Interviewer: The residue that catches my eye on this target, an HRDC domain-containing protein from Flavobacteriaceae, is an isoleucine on a helix, a greasy side chain in a neighborhood full of charged ones. The binder is a nanobody, and both chains are numbered sequentially as shown.

Target sequence: LQQPGSFMMTEDHIYEVGGSDSIVSAGRSGGTDENLVKILKELRKNVAKKRGLAPYLVFQDPSLEDMALKYPVTIEELGNIHGVGEGKAKKYGQEFIDTISRYVEENDITR

Starting nanobody sequence: DVQLVESGGGLVQPGGSLRLSCAASESISGIYFMAWYRQGPGEQRELVAVIFKQGLTVYADSVKGRFTISRDNAKNMVYLLMSNLRPEDTAVYYCNRLRGRPWGQGTQVTVSS

This is the structural model for those sequences.
């Protein structure tokens, strides 16, 4: 690999990043994981639809971006995310931490 | 280590449809995210679609409403049904676990203008 290291990978969004190359690590140099942001935005839309809410009433975009930076995997950690408190974390958060946990596990993300 | 082989690419006219297939060497039933990516000439590889184990799907804005990702865990297959294709969809398409490695050879899709 001319690039042990994401995704554009973004890398463009990966662990250490290559491939035609510029597969990038998750959060390039501390940046937000844009692939995870996309996933969380669609999850938010799905959760909001189930509950009859506008998506921003579940979580606002800055909160999802912070999740894609910090990778919370518990309700407690989610409650510490920007714009998310204990109440929202308990009320809406389970699907988000399940999704983030699996994302972290399957992509070998270091938190 | 799951081996993934993409197929189904080809030359298609604008407005046409194509179905890409991704055959996995091992069971994918336990893999939470499967995805299609694409890479156009001189571009970085971009995420096109993701499908969760339980069936929720996520799409890039550029393909919403035109592309459909699906998975058949019993056959160890992932599919991308592409409709209303446009010249800007021209790319090598890759199947993978979300952000997985290594990448396969991909399958070329060319939409003639």
């Amino acid at each position: 690999l001319q690039q042990p290291g994401s995704f554009m990978m973004t890398e463009d969004h990966i662990y250490e990043v290559g491939g035609s190359d510029s597969i990038v690590s998750a959060g390039r140099s501390g940046g937000t994981d844009e692939n995870l942001v996309k996933i969380l935005k669609e999850l938010r839309k799905n959760v909001a639809k189930k509950r009859g809410l506008a998506p921003y009433l579940v979580f606002q975009d800055p909160s999802l971006e912070d999740m894609a930076l910090k990778y919370p995997v518990t309700i407690e950690e989610l409650g510490n995310i920007h714009g998310v408190g204990e109440g929202k974390a308990k009320k809406y958060g389970q699907e988000f931490i399940d999704t983030i946990s699996r994302y972290v596990e399957e992509n070998d993300i270091t938190r | 280590d799951v081996q993934l082989v993409e197929s189904g690419g080809g030359l298609v006219q604008p407005g046409g449809s194509l179905r890409l297939s991704c055959a996995a060497s091992e069971s994918i039933s336990g893999i939470y995210f499967m995805a299609w990516y694409r890479q156009g000439p001189g571009e970085q590889r971009e995420l096109v679609a993701v499908i969760f184990k339980q069936g929720l799907t996520v799409y890039a804005d550029s393909v919403k409403g035109r592309f459909t990702i699906s998975r058949d865990n019993a056959k160890n297959m992932v599919y991308l049904l592409m409709s209303n294709l446009r010249p800007e969809d021209t790319a090598v398409y890759y199947c993978n676990r979300l952000r997985g490695r290594p990448w396969g050879q991909g399958t070329q899709v060319t939409v003639s203008s």

Designer: That isoleucine is I39. Around it on the target's helices lie K38, E42, K45, R102 and E106, along with Y103 and N107. So a binder here has to satisfy both a nonpolar patch and a ring of charge. Everything we discuss, structures and binding effects alike, is a computed estimate that only experiments could confirm.

Interviewer: Begin with CDR3. Binder R99 pairs with the target's D33 through a salt bridge and also touches N107. What does R99N do?

Designer: It is predicted to bind better than the starting design, so N99 enters the parent sequence. The salt bridge to D33 goes, and the shorter N99 instead hydrogen-bonds to the target's N107 while staying in contact with it. The nanobody also shifts on the target. My inference is that a small polar side chain suits the polar N107 well enough to repay the lost charge pair, though the shift may contribute.

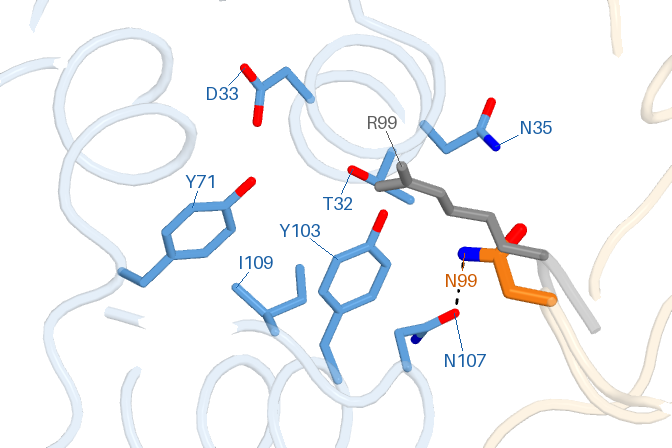
R99N on the binder, with the old side chain gray, the new one orange and target residues including D33 and N107 blue. Throughout, dashed lines are the polar contacts of just the one model drawn; the text follows the consensus of the predictions, so the two can differ.

Interviewer: Next, a double variant: L56A in CDR2 with R97N in CDR3. L56 rests against the target's L43 and N46, and the R97 side chain hydrogen-bonds to the backbone of E106. How does the pair do?

Designer: It is a far poorer predicted binder, and the parent sequence stays as it is. The model can't place this variant reliably, so there are no new contacts to read. A56 offers much less nonpolar surface, and N97 is shorter and uncharged. Either loss could plausibly hurt, but the pair can't say which matters more.

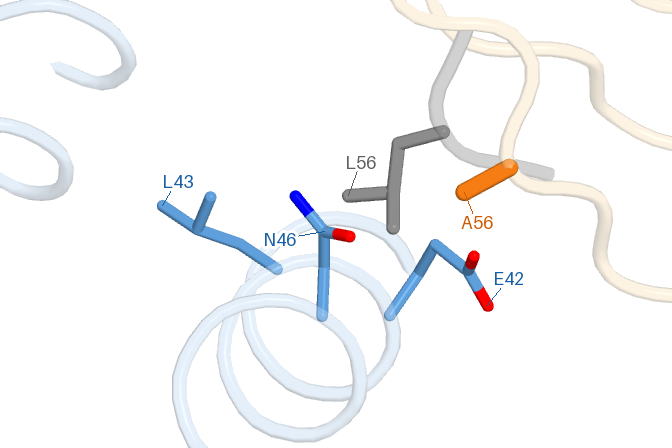
L56A on the binder, beside target residues E42, L43 and N46.

Interviewer: Then take position 97 by itself. R97Y swaps the charged chain for a large aromatic one. Does the size make up for the charge?

Designer: Not in the prediction, where R97Y comes out behind the parent sequence. Y97 has only marginal contact with the target's E106, and the hydrogen bond to that residue's backbone is gone. The binder moves as well, and V58 loses K38 while L98 loses Y103. A likely reason is that tyrosine lacks the positive charge that suits a site beside an acid. The parent sequence keeps R97.

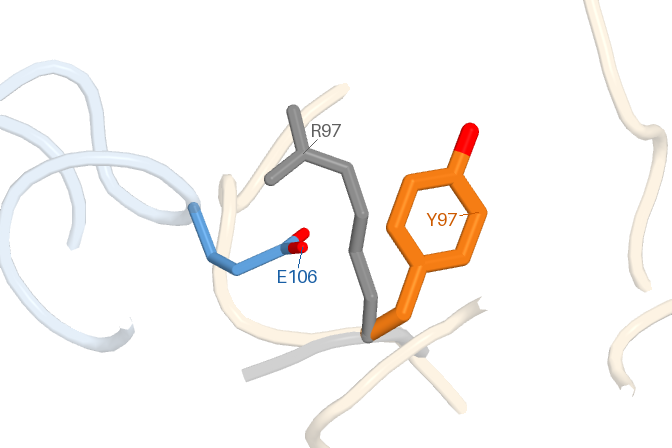
R97Y on the binder, next to target residue E106.

Interviewer: Now two mutations together, Y32D in CDR1 and L98R in CDR3. Y32 lies against the target's R102 and its backbone hydrogen-bonds to E106; L98 sits against Y103. What is the verdict?

Designer: The double variant is predicted to bind far worse, with no dependable placement on the target. L98R puts a charge where a nonpolar side chain had met an aromatic ring, and Y32D removes a ring of its own. Both are plausible sources of trouble, but this result doesn't separate them. Neither is carried forward.

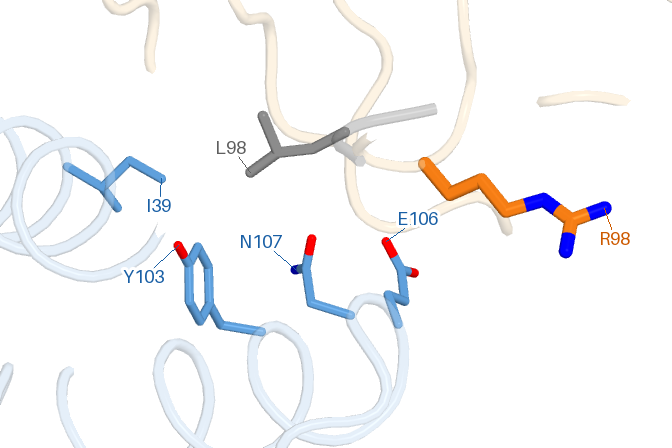
L98R on the binder, near target residues I39, Y103, E106 and N107.

Interviewer: Does Y32D alone tell us more? An aspartate could pair with the target's R102.

Designer: It does pair with R102, yet the variant is still a poorer predicted binder than the parent sequence. D32 keeps the contact with R102, adds the salt bridge and retains the backbone hydrogen bond to E106. But its negative charge now sits near E106, which is also negative, and the whole pose shifts. I infer that this repulsion, plus the loss of the tyrosine ring, outweighs the new pairing. The drop is smaller than for the double variant, which hints that L98R adds harm of its own. Y32 stays.

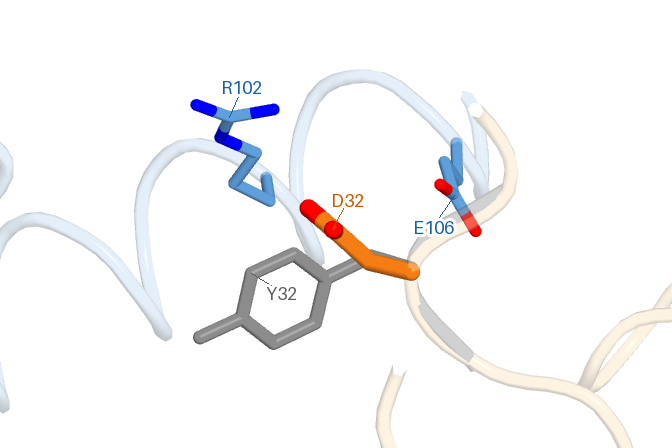
Y32D on the binder, between target residues R102 and E106.

Interviewer: Back to position 97, with R97S. Serine is small but can still form hydrogen bonds. Is that enough?

Designer: No, the prediction puts R97S far behind, and the model has no trustworthy pose for it. In the parent sequence the R97 side chain reaches the backbone of the target's E106. Serine is much shorter and carries no charge, so it probably can't stand in for arginine. R97 remains.

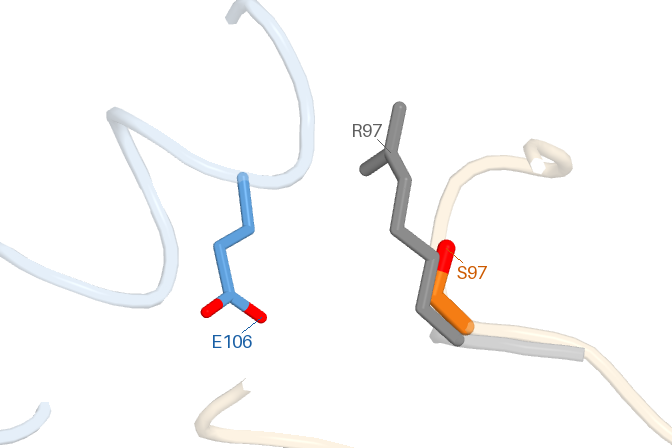
R97S on the binder, next to target residue E106.

Interviewer: F33 in CDR1 touches the target's I39, T99, R102 and Y103, and its backbone hydrogen-bonds to E106. What if the side chain is removed altogether, with F33G?

Designer: Binding is predicted to be far worse, and the modelled complex loses its definite arrangement. Glycine has no side chain to cover I39 or Y103, so the simplest inference is that the nonpolar ring holds much of this interface together. The parent sequence keeps F33.

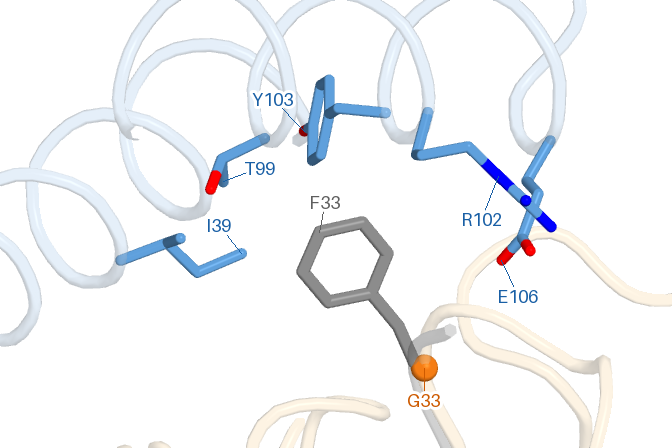
F33G on the binder, facing target residues I39, T99, R102, Y103 and E106.

Interviewer: Here is another pair: Y32D again, now with N99L. That replaces the asparagine that hydrogen-bonds to the target's N107.

Designer: This variant comes out far behind in the prediction, again without a pose worth interpreting. Leucine can't make a side-chain hydrogen bond to N107, which is a reasonable suspect. Y32D alone costs less than this pair does, so N99L seems to add to the damage, though it isn't tested by itself. Both positions stay as they are in the parent sequence.

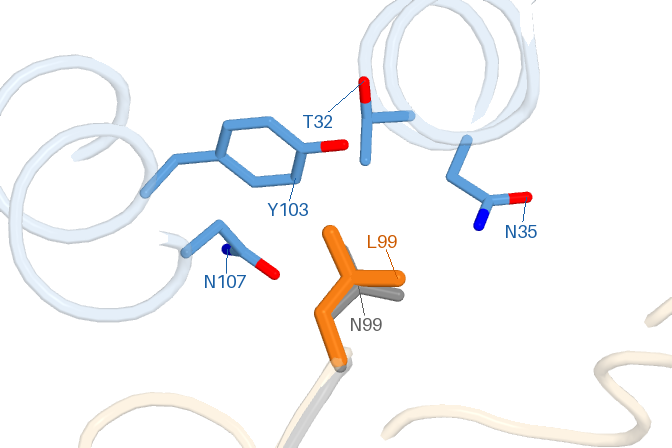
N99L on the binder, near target residues T32, N35, Y103 and N107.

Interviewer: L56Q is a single mutation in CDR2. It trades a nonpolar side chain for a polar one of similar length, opposite the target's L43 and N46. Where does it land?

Designer: It is about level with the parent sequence as a predicted binder, so it isn't adopted. Q56 has only slight contact with L43 and N46, and the pose shifts. Losing those contacts without a clear penalty suggests the edge of the interface around L56 is fairly tolerant, at least of a side chain this long.

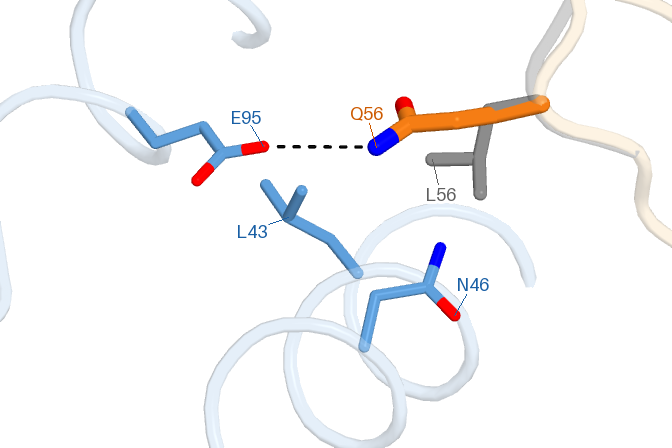
L56Q on the binder, near target residues L43, N46 and E95.

Interviewer: What about the gentlest change at position 33, F33Y? The ring stays and gains a hydroxyl group.

Designer: Even that is predicted to bind far worse, and the model loses confidence in how the two proteins meet. Since the aromatic ring is still there, the added hydroxyl is the likely problem. It brings bulk and polarity to a spot where F33 meets I39 and Y103. F33 stays.

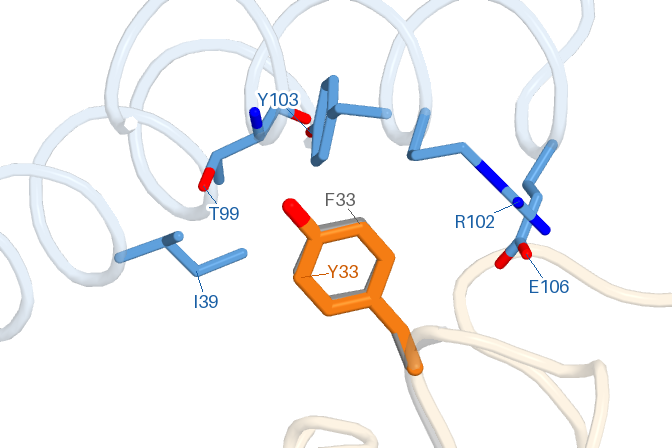
F33Y on the binder, facing target residues I39, T99, R102, Y103 and E106.

Interviewer: Another double variant, L56V with L98F, keeps both positions nonpolar. Does that preserve binding?

Designer: Only in part, as it is a poorer predicted binder than the parent sequence. V56 touches the target's E42 and N46 but no longer L43. F98 gains contacts, reaching I39 and N107 as well as Y103. However, the pose shifts and N99 loses its hydrogen bond to N107. Perhaps the bulkier F98 crowds that neighbor, but the two mutations aren't separated. Neither is kept.

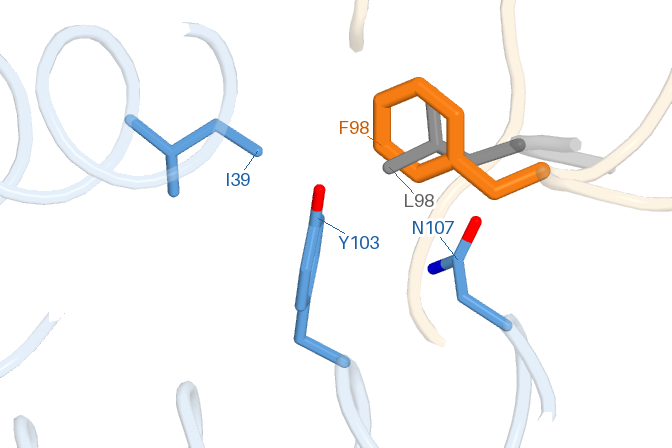
L98F on the binder, near target residues I39, Y103 and N107.

Interviewer: Now S29A in CDR1 together with K53L in CDR2. Neither residue has a steady contact with the target. Can they matter?

Designer: The pair comes out ahead in the prediction, and both mutations join the parent sequence. A29 and L53 still make no steady target contact, though the pose shifts. The contacts don't explain the gain, and nothing shows which mutation is responsible.

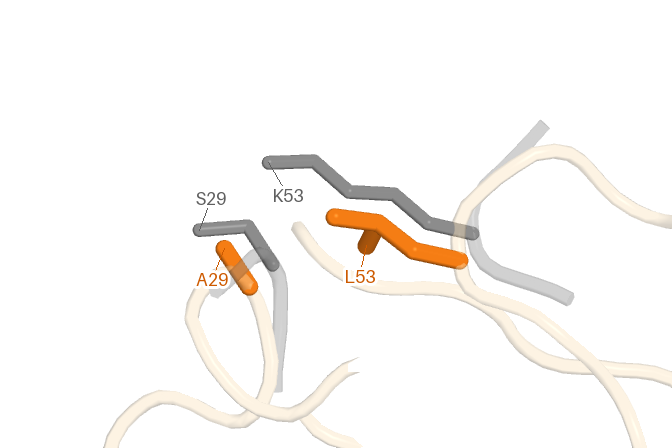
S29A and K53L on the binder, with no target residue close enough to be drawn.

Interviewer: In this updated parent sequence, Y32 touches the target's T99 as well as R102. How does Y32N fare, with no charge to repel E106?

Designer: Y32N is predicted to bind worse. N32 keeps the contact with R102 and the backbone hydrogen bond to E106 but gives up T99, and the pose shifts. With no negative charge to blame, the missing aromatic ring is the likelier cause. Y32 is retained.

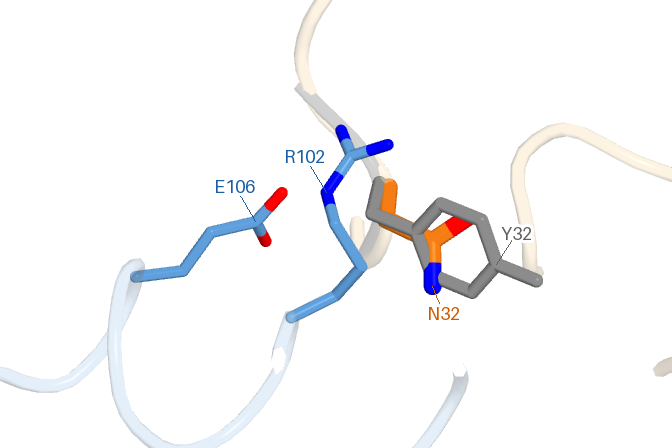
Y32N on the binder, between target residues R102 and E106.

Interviewer: And F33N, a polar side chain in place of the phenylalanine?

Designer: It is a much poorer predicted binder, and no reliable pose comes out. Asparagine is smaller and polar, a poor match for I39 and Y103, which fits what F33G and F33Y suggest. The parent sequence is unchanged.

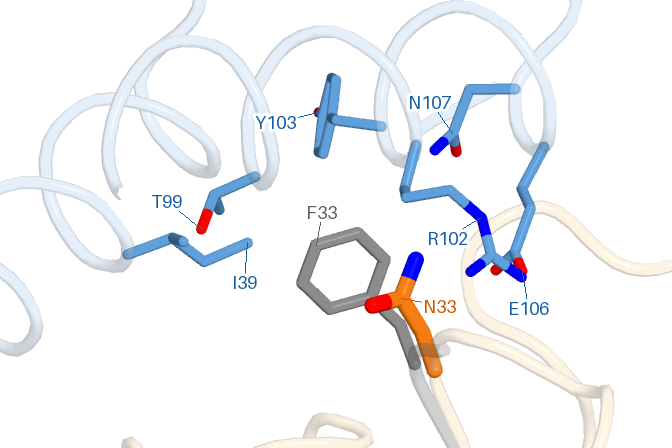
F33N on the binder, facing target residues including I39, R102, Y103 and N107.

Interviewer: Does Y32D look any better in the updated parent sequence?

Designer: It looks worse still, falling far behind in the prediction. D32 again forms the salt bridge with R102 and again sits near the negative E106. This time the contact with T99 goes, and so does the backbone hydrogen bond from the binder's G30 to R102. The same inference holds: one new charge pair doesn't repay the repulsion and the lost ring.

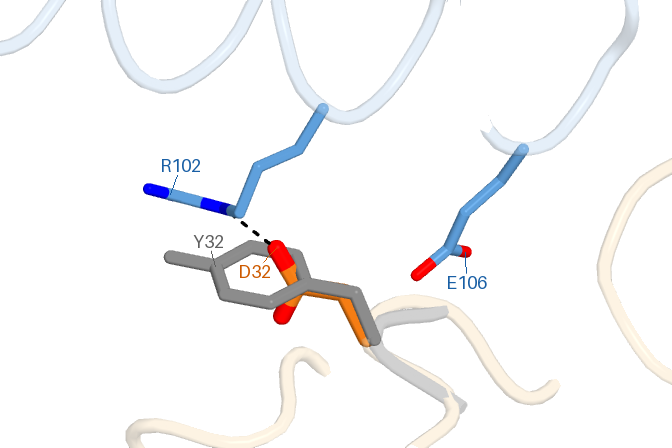
Y32D in the updated parent sequence, between target residues R102 and E106.

Interviewer: Consider F33H with L56S. Histidine is at least still a ring.

Designer: The double variant is predicted to bind far worse, with no settled pose. Histidine is a more polar ring, which probably suits I39 poorly. S56 also gives up nonpolar surface near L43, so the blame can't be assigned firmly. Both originals stay.

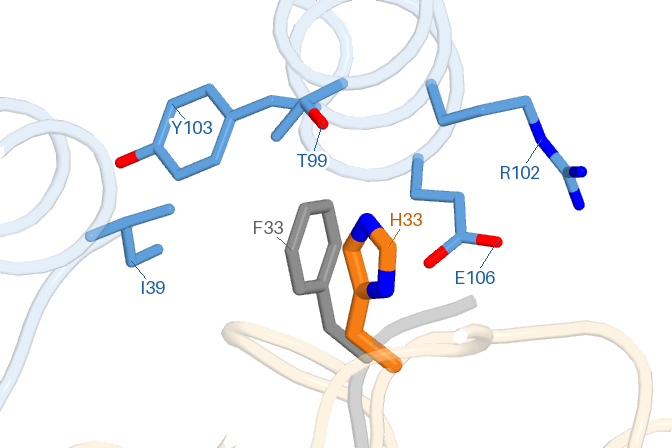
F33H on the binder, facing target residues I39, T99, R102, Y103 and E106.

Interviewer: That leaves F52 in CDR2, which rests on I39. What happens with F52L?

Designer: It is a far better predicted binder, and L52 enters the parent sequence. L52 touches I39 just as F52 does, while the pose shifts. A smaller, flexible nonpolar side chain may suit I39 better, but the listed contacts hardly differ, so they don't account for so large a gain.

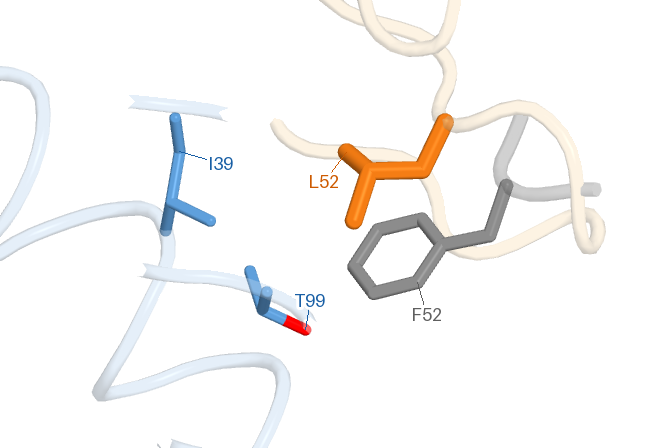
F52L on the binder, near target residues I39 and T99.

Interviewer: So which design stands as the overall best?

Designer: The one carrying S29A, F52L, K53L and R99N, predicted to bind far better than the starting design.

Final nanobody sequence: DVQLVESGGGLVQPGGSLRLSCAASESIAGIYFMAWYRQGPGEQRELVAVILLQGLTVYADSVKGRFTISRDNAKNMVYLLMSNLRPEDTAVYYCNRLNGRPWGQGTQVTVSS

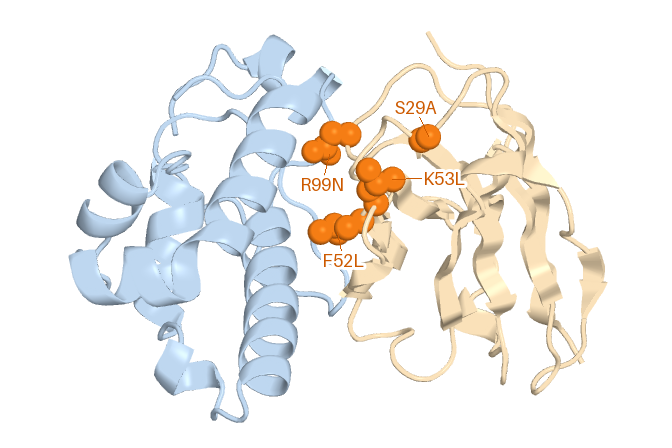
The whole final complex, with the target pale blue, the binder pale orange and the changed side chains shown as orange spheres.

Interviewer: What, then, does this target want from a binder?

Designer: The predictions favor a nonpolar center with selected polar contacts around it. Position 33 looks strictest: keep phenylalanine against I39 and Y103, since glycine, tyrosine and asparagine each fail badly alone, and histidine fails in a pair. At 52, leucine is favored over phenylalanine on I39. At 32, keep tyrosine by R102, and avoid aspartate so close to E106. At 97, keep arginine, whose long, charged side chain reaches the E106 backbone; tyrosine and serine both fall short. At 99, asparagine suits N107, while leucine looks doubtful. Leucine at 98 seems sound against Y103, but its alternatives appear only in pairs. Position 56 tolerates glutamine, and its other changes are also tied to partners. V58, against K38, I39 and E42, and K64, paired with E42, are part of the final interface but remain untested.